User: Which surface does this antibody Fv cover on its target, an acyl carrier protein from the Terrabacteria group?

Target: MIFERVRDIIIKQLEVNEDIVKMETSFTDDLDVDSLTLIELIADFEDEFGIEIEEDKLEDMKTVKDVVDYLEAL

Starting design: VH: EVTLKESGPALVKPTQTLTLTCTFSGFSLKKKRRGPGWIRQPPGKALEWLANIIIFDDKLYNPSLKNRLTISKDTSKNQVVLTMTNMDPVDTATYYCARLHRTYFDVWGQGTMVTVSS VL: DIQMTQSPSSLSASVGDRVTITCLASEDISNKLAWYQQKPGKAPKLLIYAADKLQSGVPSRFSGSGSGTDYTLTISSLQPEDFATYYCQQSDGDTSTFGGGTKVEIK

The predicted pose of the binder on its target:
């Protein structure tokens, strides 16, 4: 449920195929996300889930799984 | 209330290095996602982006000015510094510091006019 | 470099008029566009971000639209305080570019 909501944001924002967005997918290595795109993507996640992600947690978010795990632990 | 204030010289001679400081009040630069940027505006002309500090302290520079610009921040003083080398009369402009919201500038300083003249 | 072509460069309008300003990007910028208002002697003020999102405290007569390379700022009923210069800004990729500005003047 959370994964699907995260995936749908990634697909829409990055205009990528659903098939390449998996839990292990890396934002920088697999999706070629640059820093400005990452800022916008994180802001979209925050809007979707009604939260603000702490800055020290952002440094640890390399993959889709990192984001999903953070959101599930709330 | 968040406010930003630019400070630096009003007059610079050609070839000199310009150093501008922006002091943040009501907001801490320890918060990395709302990092600072610098924009300039020559008299009667359009805005021109200069530099940002963004998430993870990555620095972005206007490609046409990259070799002349350095942006840094001092979180202990809540200040941002822009250095621009080899100033020329075409660099005469009002220089603004601003705070990011996402990748856009939501709070601006009042600006400081810098004239480059012999 | 992404170039932004803003048009018109100036326009004259009356209070109550509908005003439309356009920005064309040299390549697809994926809605990573903002609009700013600047009054003489003042710093710019953010109006619209992410192409169509209204900044907090901005009147609802301002709206943004567009996608891809073509973006529009609309003022549905021009007010006396809206006479200003308007700039678009793209922030796609690792650079940022402003349009040339549109000066909105009293007819």
């Amino acid at each position: 449920m959370i994964f699907e909501r995260v995936r749908d944001i990634i697909i829409k924002q990055l205009e990528v195929n659903e098939d390449i967005v998996k839990m292990e997918t890396s934002f920088t290595d697999d999706l070629d996300v640059d820093s400005l795109t990452l800022i916008e993507l994180i802001a979209d996640f925050e809007d979707e889930f009604g939260i603000e992600i702490e800055e020290d947690k952002l440094e640890d978010m390399k993959t889709v799984k990192d984001v999903v795990d953070y959101l599930e632990a709330l | 209330e968040v406010t930003l204030k630019e400070s630096g010289p009003a007059l610079v001679k050609p070839t000199q290095t310009l150093t501008l400081t922006c002091t943040f009040s009501g907001f801490s630069l320890k918060k990395k996602r709302r990092g600072p940027g610098w924009i300039r505006q020559p008299p009667g002309k359009a805005l021109e982006w200069l530099a940002n500090i963004i998430i993870f302290d990555d620095k972005l520079y206007n490609p046409s000015l990259k070799n002349r610009l350095t942006i840094s921040k001092d979180t202990s003083k809540n200040q941002v510094v822009l250095t621009m080398t080899n100033m020329d009369p075409v660099d005469t402009a009002t220089y603004y510091c601003a705070r990011l919201h996402r990748t856009y500038f939501d709070v601006w300083g009042q600006g400081t006019m810098v004239t480059v003249s012999s | 470099d992404i170039q932004m072509t803003q048009s018109p460069s100036s326009l004259s309008a009356s209070v109550g008029d509908r005003v439309t300003i356009t920005c064309l990007a040299s390549e697809d910028i994926s809605n990573k566009l903002a609009w700013y208002q600047q009054k003489p002697g003042k710093a710019p003020k953010l109006l619209i971000y992410a192409a169509d999102k209204l900044q907090s405290g901005v009147p609802s007569r301002f709206s943004g639209s567009g996608s891809g390379t073509d973006y529009t700022l609309t003022i549905s009923s021009l007010q006396p305080e809206d006479f200003a210069t308007y700039y678009c800004q793209q922030s796609d990729g690792d650079t940022s570019t402003f349009g040339g500005g549109t000066k909105v003047e009293i007819k």

Model: It covers a mostly helical patch, where hydrophobic Leu36, Leu38, Ile39 and Leu58 lie beside acidic Glu40, Asp44, Glu46 and Asp47. The structures and all effects on binding are computed, with no assay behind them. Binder residues carry HC or LC for heavy or light chain, and unprefixed ones are the target's. Numbering is sequential along each chain. Each variant is compared with the reference, the best design so far.

User: What does HC Arg102Pro do?

Model: This CDR-H3 arginine lies against Ala43 and forms salt bridges with Glu40, Asp44 and Asp47. With proline, predicted affinity falls. No reliable pose emerges, but losing the charge pairing is a likely cause.

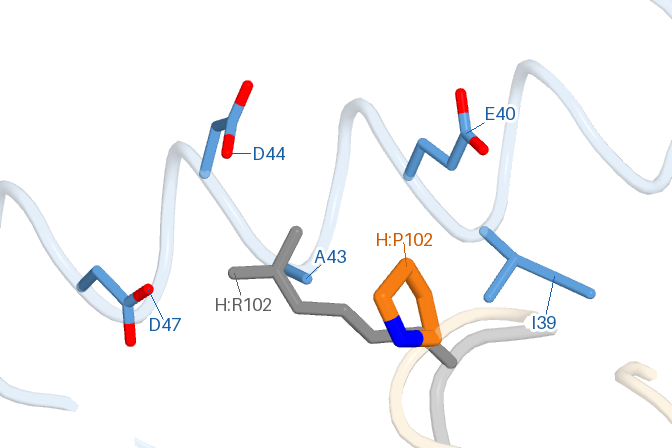
HC Arg102Pro near Glu40, Asp44 and Asp47, with the old side chain gray, the new one orange and target residues blue. Only one of the repeated predictions is pictured each time, with dashes for its possible hydrogen bonds; the description keeps to bonds found in a majority of the models.

User: And HC Arg33Tyr with HC Ile54Tyr?

Model: In CDR-H1, HC Arg33 pairs with Glu46 and Glu52, hydrogen-bonds to Ile53 and Glu55, and touches Leu58. In CDR-H2, HC Ile54 rests on Ser35, Leu36 and Ile39. The variant is predicted to bind more weakly. Its placement is uncertain, and neither tyrosine can be blamed separately.

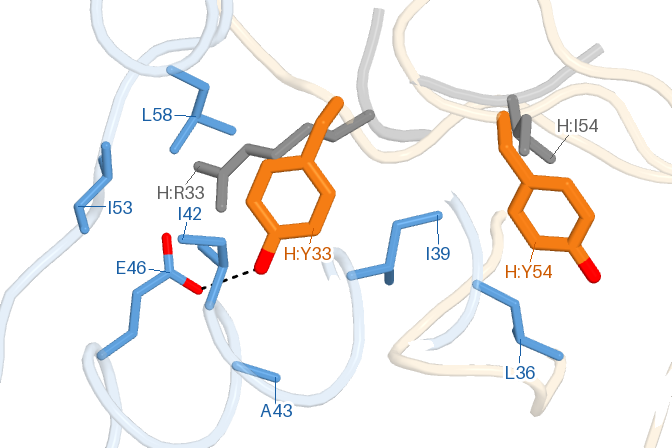
HC Arg33Tyr and HC Ile54Tyr near Leu36, Ile39 and Glu46.

User: What about HC Arg33Val?

Model: This removes the same arginine, with its bridges to Glu46 and Glu52. Predicted affinity rises, and the variant becomes the reference. Valine keeps the Leu58 contact. Elsewhere, HC Ile55 gains Ser35 and Leu38 and HC Lys73 pairs with Glu55, while HC Thr103 loses its contacts. A compact hydrophobic residue may let the neighboring loop settle better.

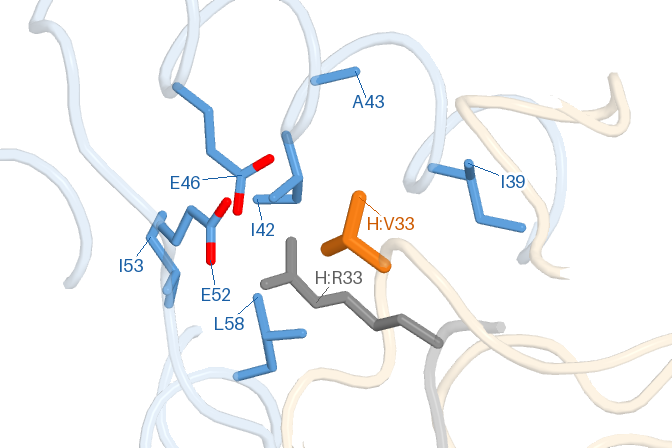
HC Arg33Val near Glu46, Glu52 and Leu58.

User: How does HC Ile55Trp fare?

Model: This CDR-H2 isoleucine nestles against Ser35, Leu38 and Ile39. Tryptophan comes out far behind in the prediction. There is no dependable pose, though the large ring plausibly cannot fit there.

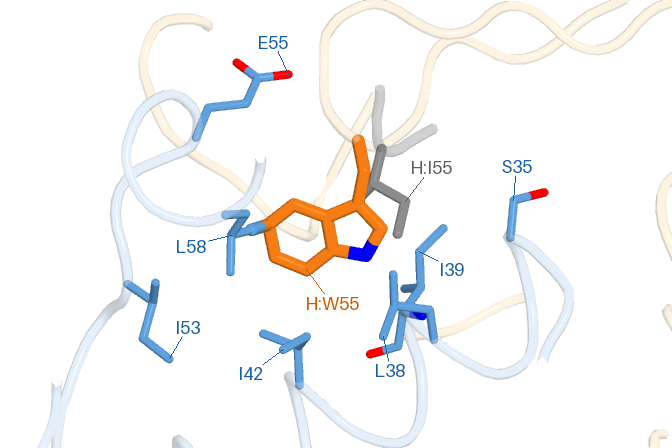
HC Ile55Trp near Ser35, Leu38 and Ile39.

User: What if HC Leu29Arg comes with LC Lys32Met?

Model: HC Leu29 in CDR-H1 only grazes Glu55, as LC Lys32 in CDR-L1 does Glu40. Predicted affinity decreases. The complex cannot be modelled with confidence, and such faint contacts do not reveal which substitution matters.

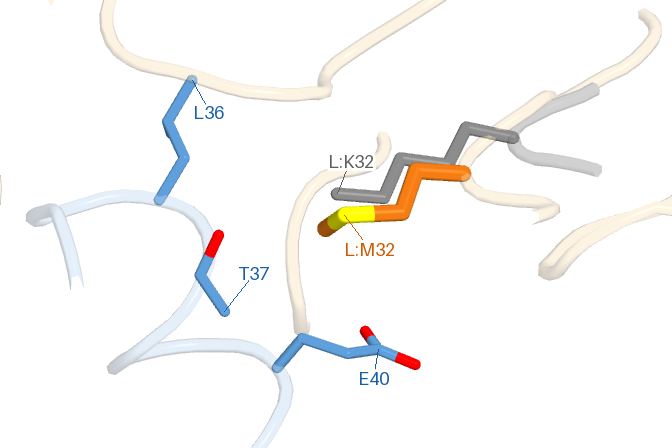
LC Lys32Met near Leu36, Thr37 and Glu40.

User: And HC Arg102Tyr?

Model: The arginine still bridges to Glu40, Asp44 and Asp47 in the reference. With tyrosine, predicted affinity falls sharply. The pose is unresolved, but a neutral ring presumably cannot replace a positive charge among these carboxylates.

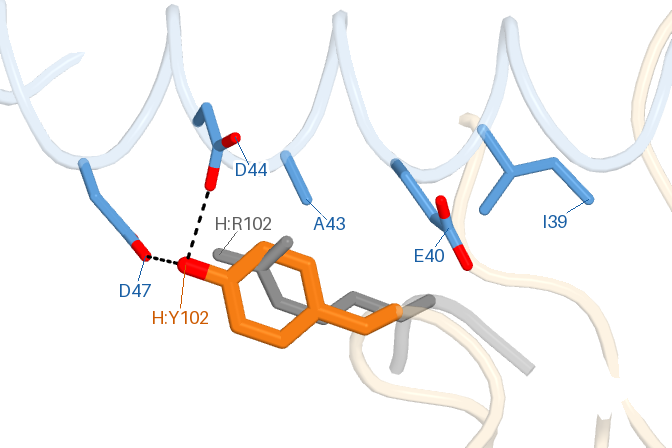
HC Arg102Tyr beside Glu40, Asp44 and Asp47.

User: What happens with LC Gly93Asp?

Model: This CDR-L3 glycine just brushes Leu36. Predicted affinity is about unchanged, so the reference stays. Aspartate finds no lasting partner. HC Thr103 regains Leu36 and Glu40, while HC Ile55 loses Ser35 and LC Asp94 approaches the like-charged Asp34, so gains and losses may cancel.

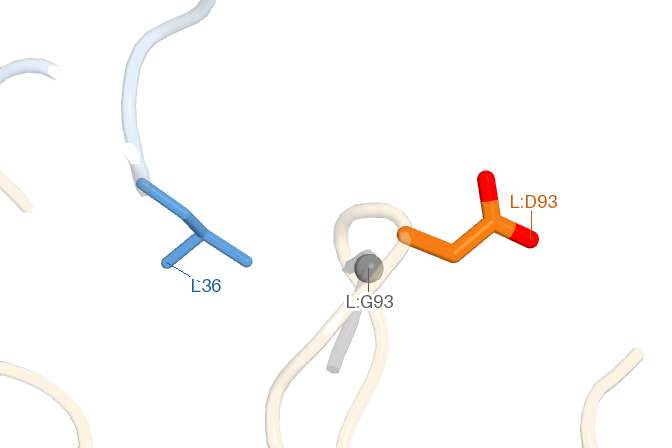
LC Gly93Asp beside Leu36.

User: How about HC Lys31Asn?

Model: The CDR-H1 lysine lightly touches Ile53 and Glu55. The variant probably comes out behind in the prediction and is not kept. Asparagine rests on Glu55 in a shifted pose, and HC Arg34 pairs with that glutamate. The salt bridges from HC Lys73 to Glu55 and HC Arg102 to Asp44 disappear, which may outweigh those gains.

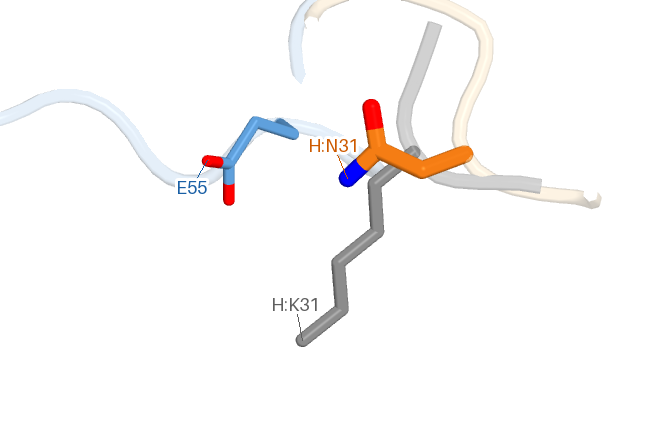
HC Lys31Asn near Glu55, with the old binder laid onto the new pose.

User: And its neighbor, HC Lys32Ser?

Model: In the reference, this lysine only skims Glu55. The variant is predicted to bind more tightly and becomes the reference. Serine makes equally little contact, but HC Ile55 now reaches Glu55 and LC Lys32 forms a salt bridge with Glu40. The benefit seems indirect, perhaps because a smaller side chain lets the loops seat better.

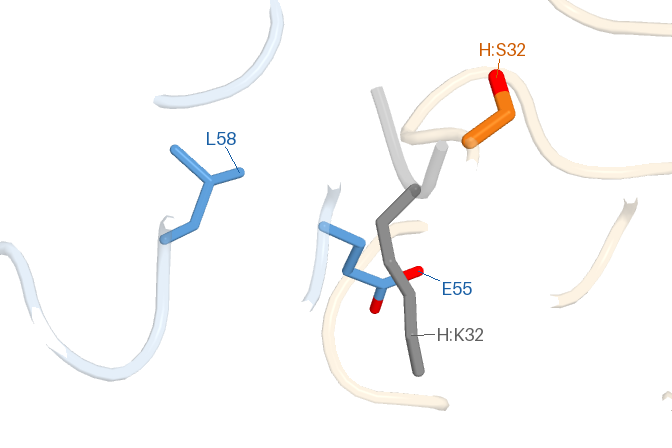
HC Lys32Ser near Glu55 and Leu58.

User: What does HC Phe56Met do?

Model: This CDR-H2 phenylalanine lies against Leu38, Leu58 and Glu59, and its backbone hydrogen-bonds to Glu55. Predicted affinity decreases greatly. Methionine merely brushes Ser35 and Leu38, and HC Ile55 loses Glu55. A flexible chain apparently cannot cover the surface that the flat ring does.

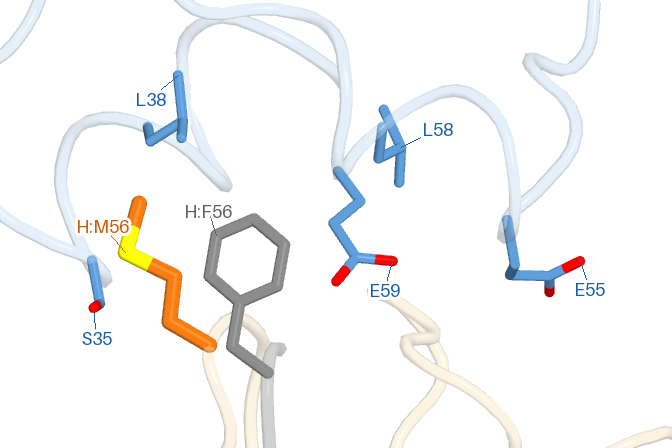
HC Phe56Met near Leu38, Leu58 and Glu59.

User: What about HC Asp58Glu with LC Asp94Ala?

Model: HC Asp58 in CDR-H2 hydrogen-bonds to Ser35, and LC Asp94 in CDR-L3 grazes Leu36. The pair comes out ahead in the prediction, and both enter the reference. Glutamate keeps the hydrogen bond, alanine still grazes Leu36, and HC Ile54 loses Ser35. These contacts do not explain the gain. Longer reach or less negative charge near an acidic target might help, but neither substitution is seen alone.

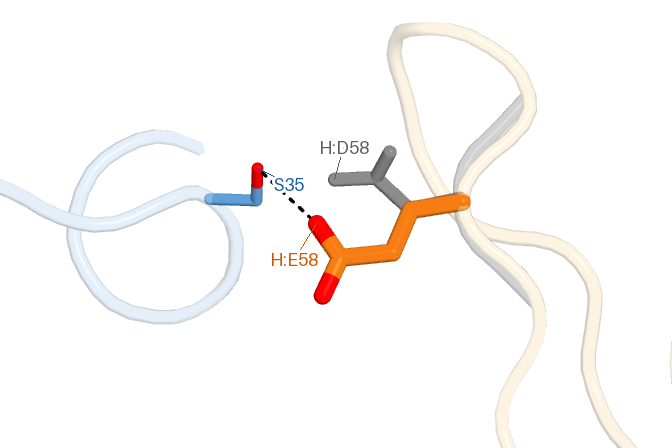
HC Asp58Glu beside Ser35.

User: And LC Ser91Tyr?

Model: This CDR-L3 serine has no stable contact with the target. Predicted affinity holds roughly level, leaving the reference in place. Tyrosine just reaches Glu40, and HC Arg102 adds a hydrogen bond to that residue's backbone, apparently too little to matter.

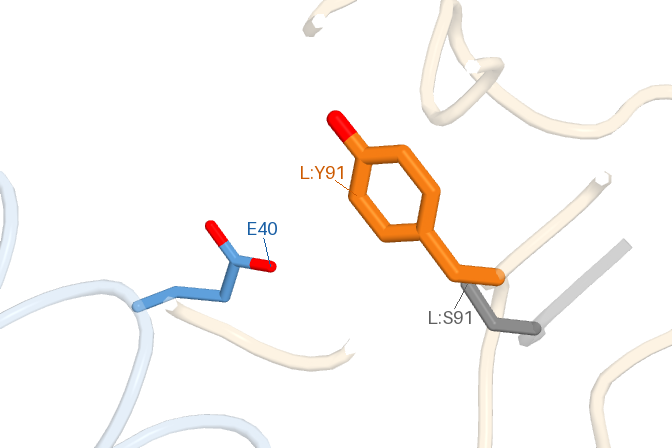
LC Ser91Tyr beside Glu40.

User: How does HC Val33Asp fare?

Model: The valine sits against Glu55 and Leu58. The variant is predicted to bind far more weakly. Aspartate lands near Glu46 and Glu52, and HC Ile55 loses Glu55. Charge repulsion probably compounds the loss of hydrophobic contact.

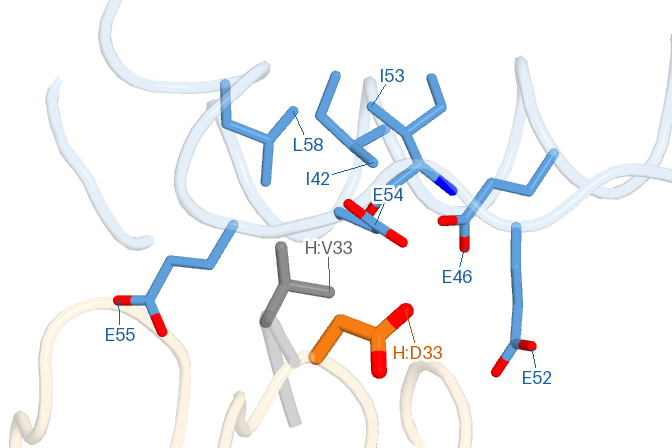
HC Val33Asp near Glu46, Glu52 and Leu58.

User: What if HC Ile55His is combined with HC Asp57Arg?

Model: The isoleucine contacts Ser35, Leu38, Ile39 and Glu55, while HC Asp57, in the same loop, hardly reaches Glu55. Predicted affinity falls steeply. Histidine trades Glu55 for Leu58 and keeps the rest, and arginine stays peripheral. A polar ring may suit this hydrophobic spot poorly, though the arginine could also contribute.

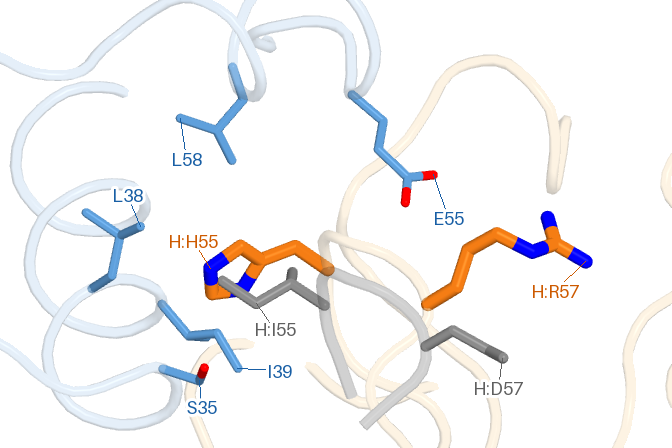
HC Ile55His and HC Asp57Arg near Leu38, Ile39 and Glu55.

User: And LC Gly93Leu?

Model: The glycine makes only glancing contact with Leu36. Leucine comes out behind in the prediction. Its own contact is just as faint, and HC Ile55 loses Glu55, but nothing local explains the result.

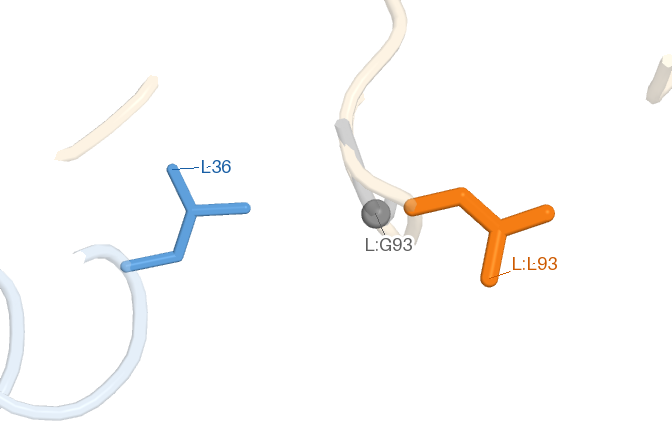
LC Gly93Leu beside Leu36.

User: What happens with HC Arg102Asp?

Model: The arginine lies along Glu40 and Ala43 and pairs with Glu40, Asp44 and Asp47. Predicted affinity decreases by a wide margin. Aspartate still touches Glu40 and Ala43, but puts negative charge beside Glu40 and Asp44. Repulsion in place of salt bridges likely outweighs the new contacts made by HC Arg34 and HC His101.

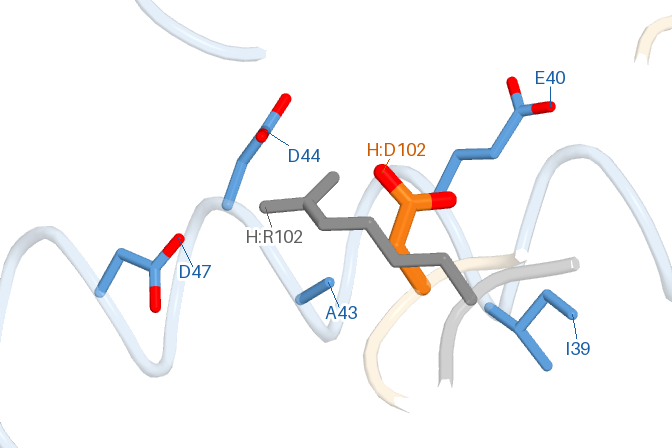
HC Arg102Asp near Glu40, Ala43 and Asp44.

User: Which design is best overall?

Model: It carries HC Lys32Ser, HC Arg33Val, HC Asp58Glu and LC Asp94Ala. It is predicted to bind far more tightly than the start, with moderate confidence in the modelled interface.

Final design: VH: EVTLKESGPALVKPTQTLTLTCTFSGFSLKKSVRGPGWIRQPPGKALEWLANIIIFDEKLYNPSLKNRLTISKDTSKNQVVLTMTNMDPVDTATYYCARLHRTYFDVWGQGTMVTVSS VL: DIQMTQSPSSLSASVGDRVTITCLASEDISNKLAWYQQKPGKAPKLLIYAADKLQSGVPSRFSGSGSGTDYTLTISSLQPEDFATYYCQQSDGATSTFGGGTKVEIK

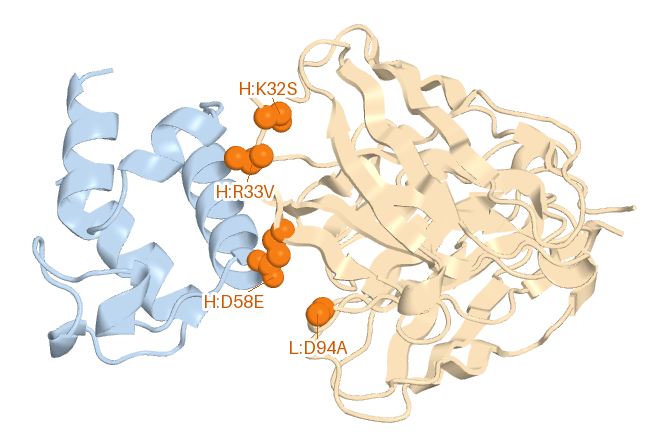
The whole final complex, with the target pale blue, the binder pale orange and side chains that differ from the start as orange spheres.

User: So what does this target want from a binder?

Model: The predictions favor an interface carried by the heavy chain, with HC Arg102 supplying positive charge to Glu40, Asp44 and Asp47. Branched HC Ile54 and HC Ile55 and aromatic HC Phe56 cover Leu36, Leu38, Ile39 and Leu58, while a carboxylate at HC 58 hydrogen-bonds to Ser35. They also favor a small residue at HC 32 and a compact hydrophobic one at HC 33, even over a salt-bridging arginine. They disfavor negative charge at HC 33 or HC 102, neutral replacements for HC Arg102, a bulky ring at HC 55 and loss of the ring at HC 56.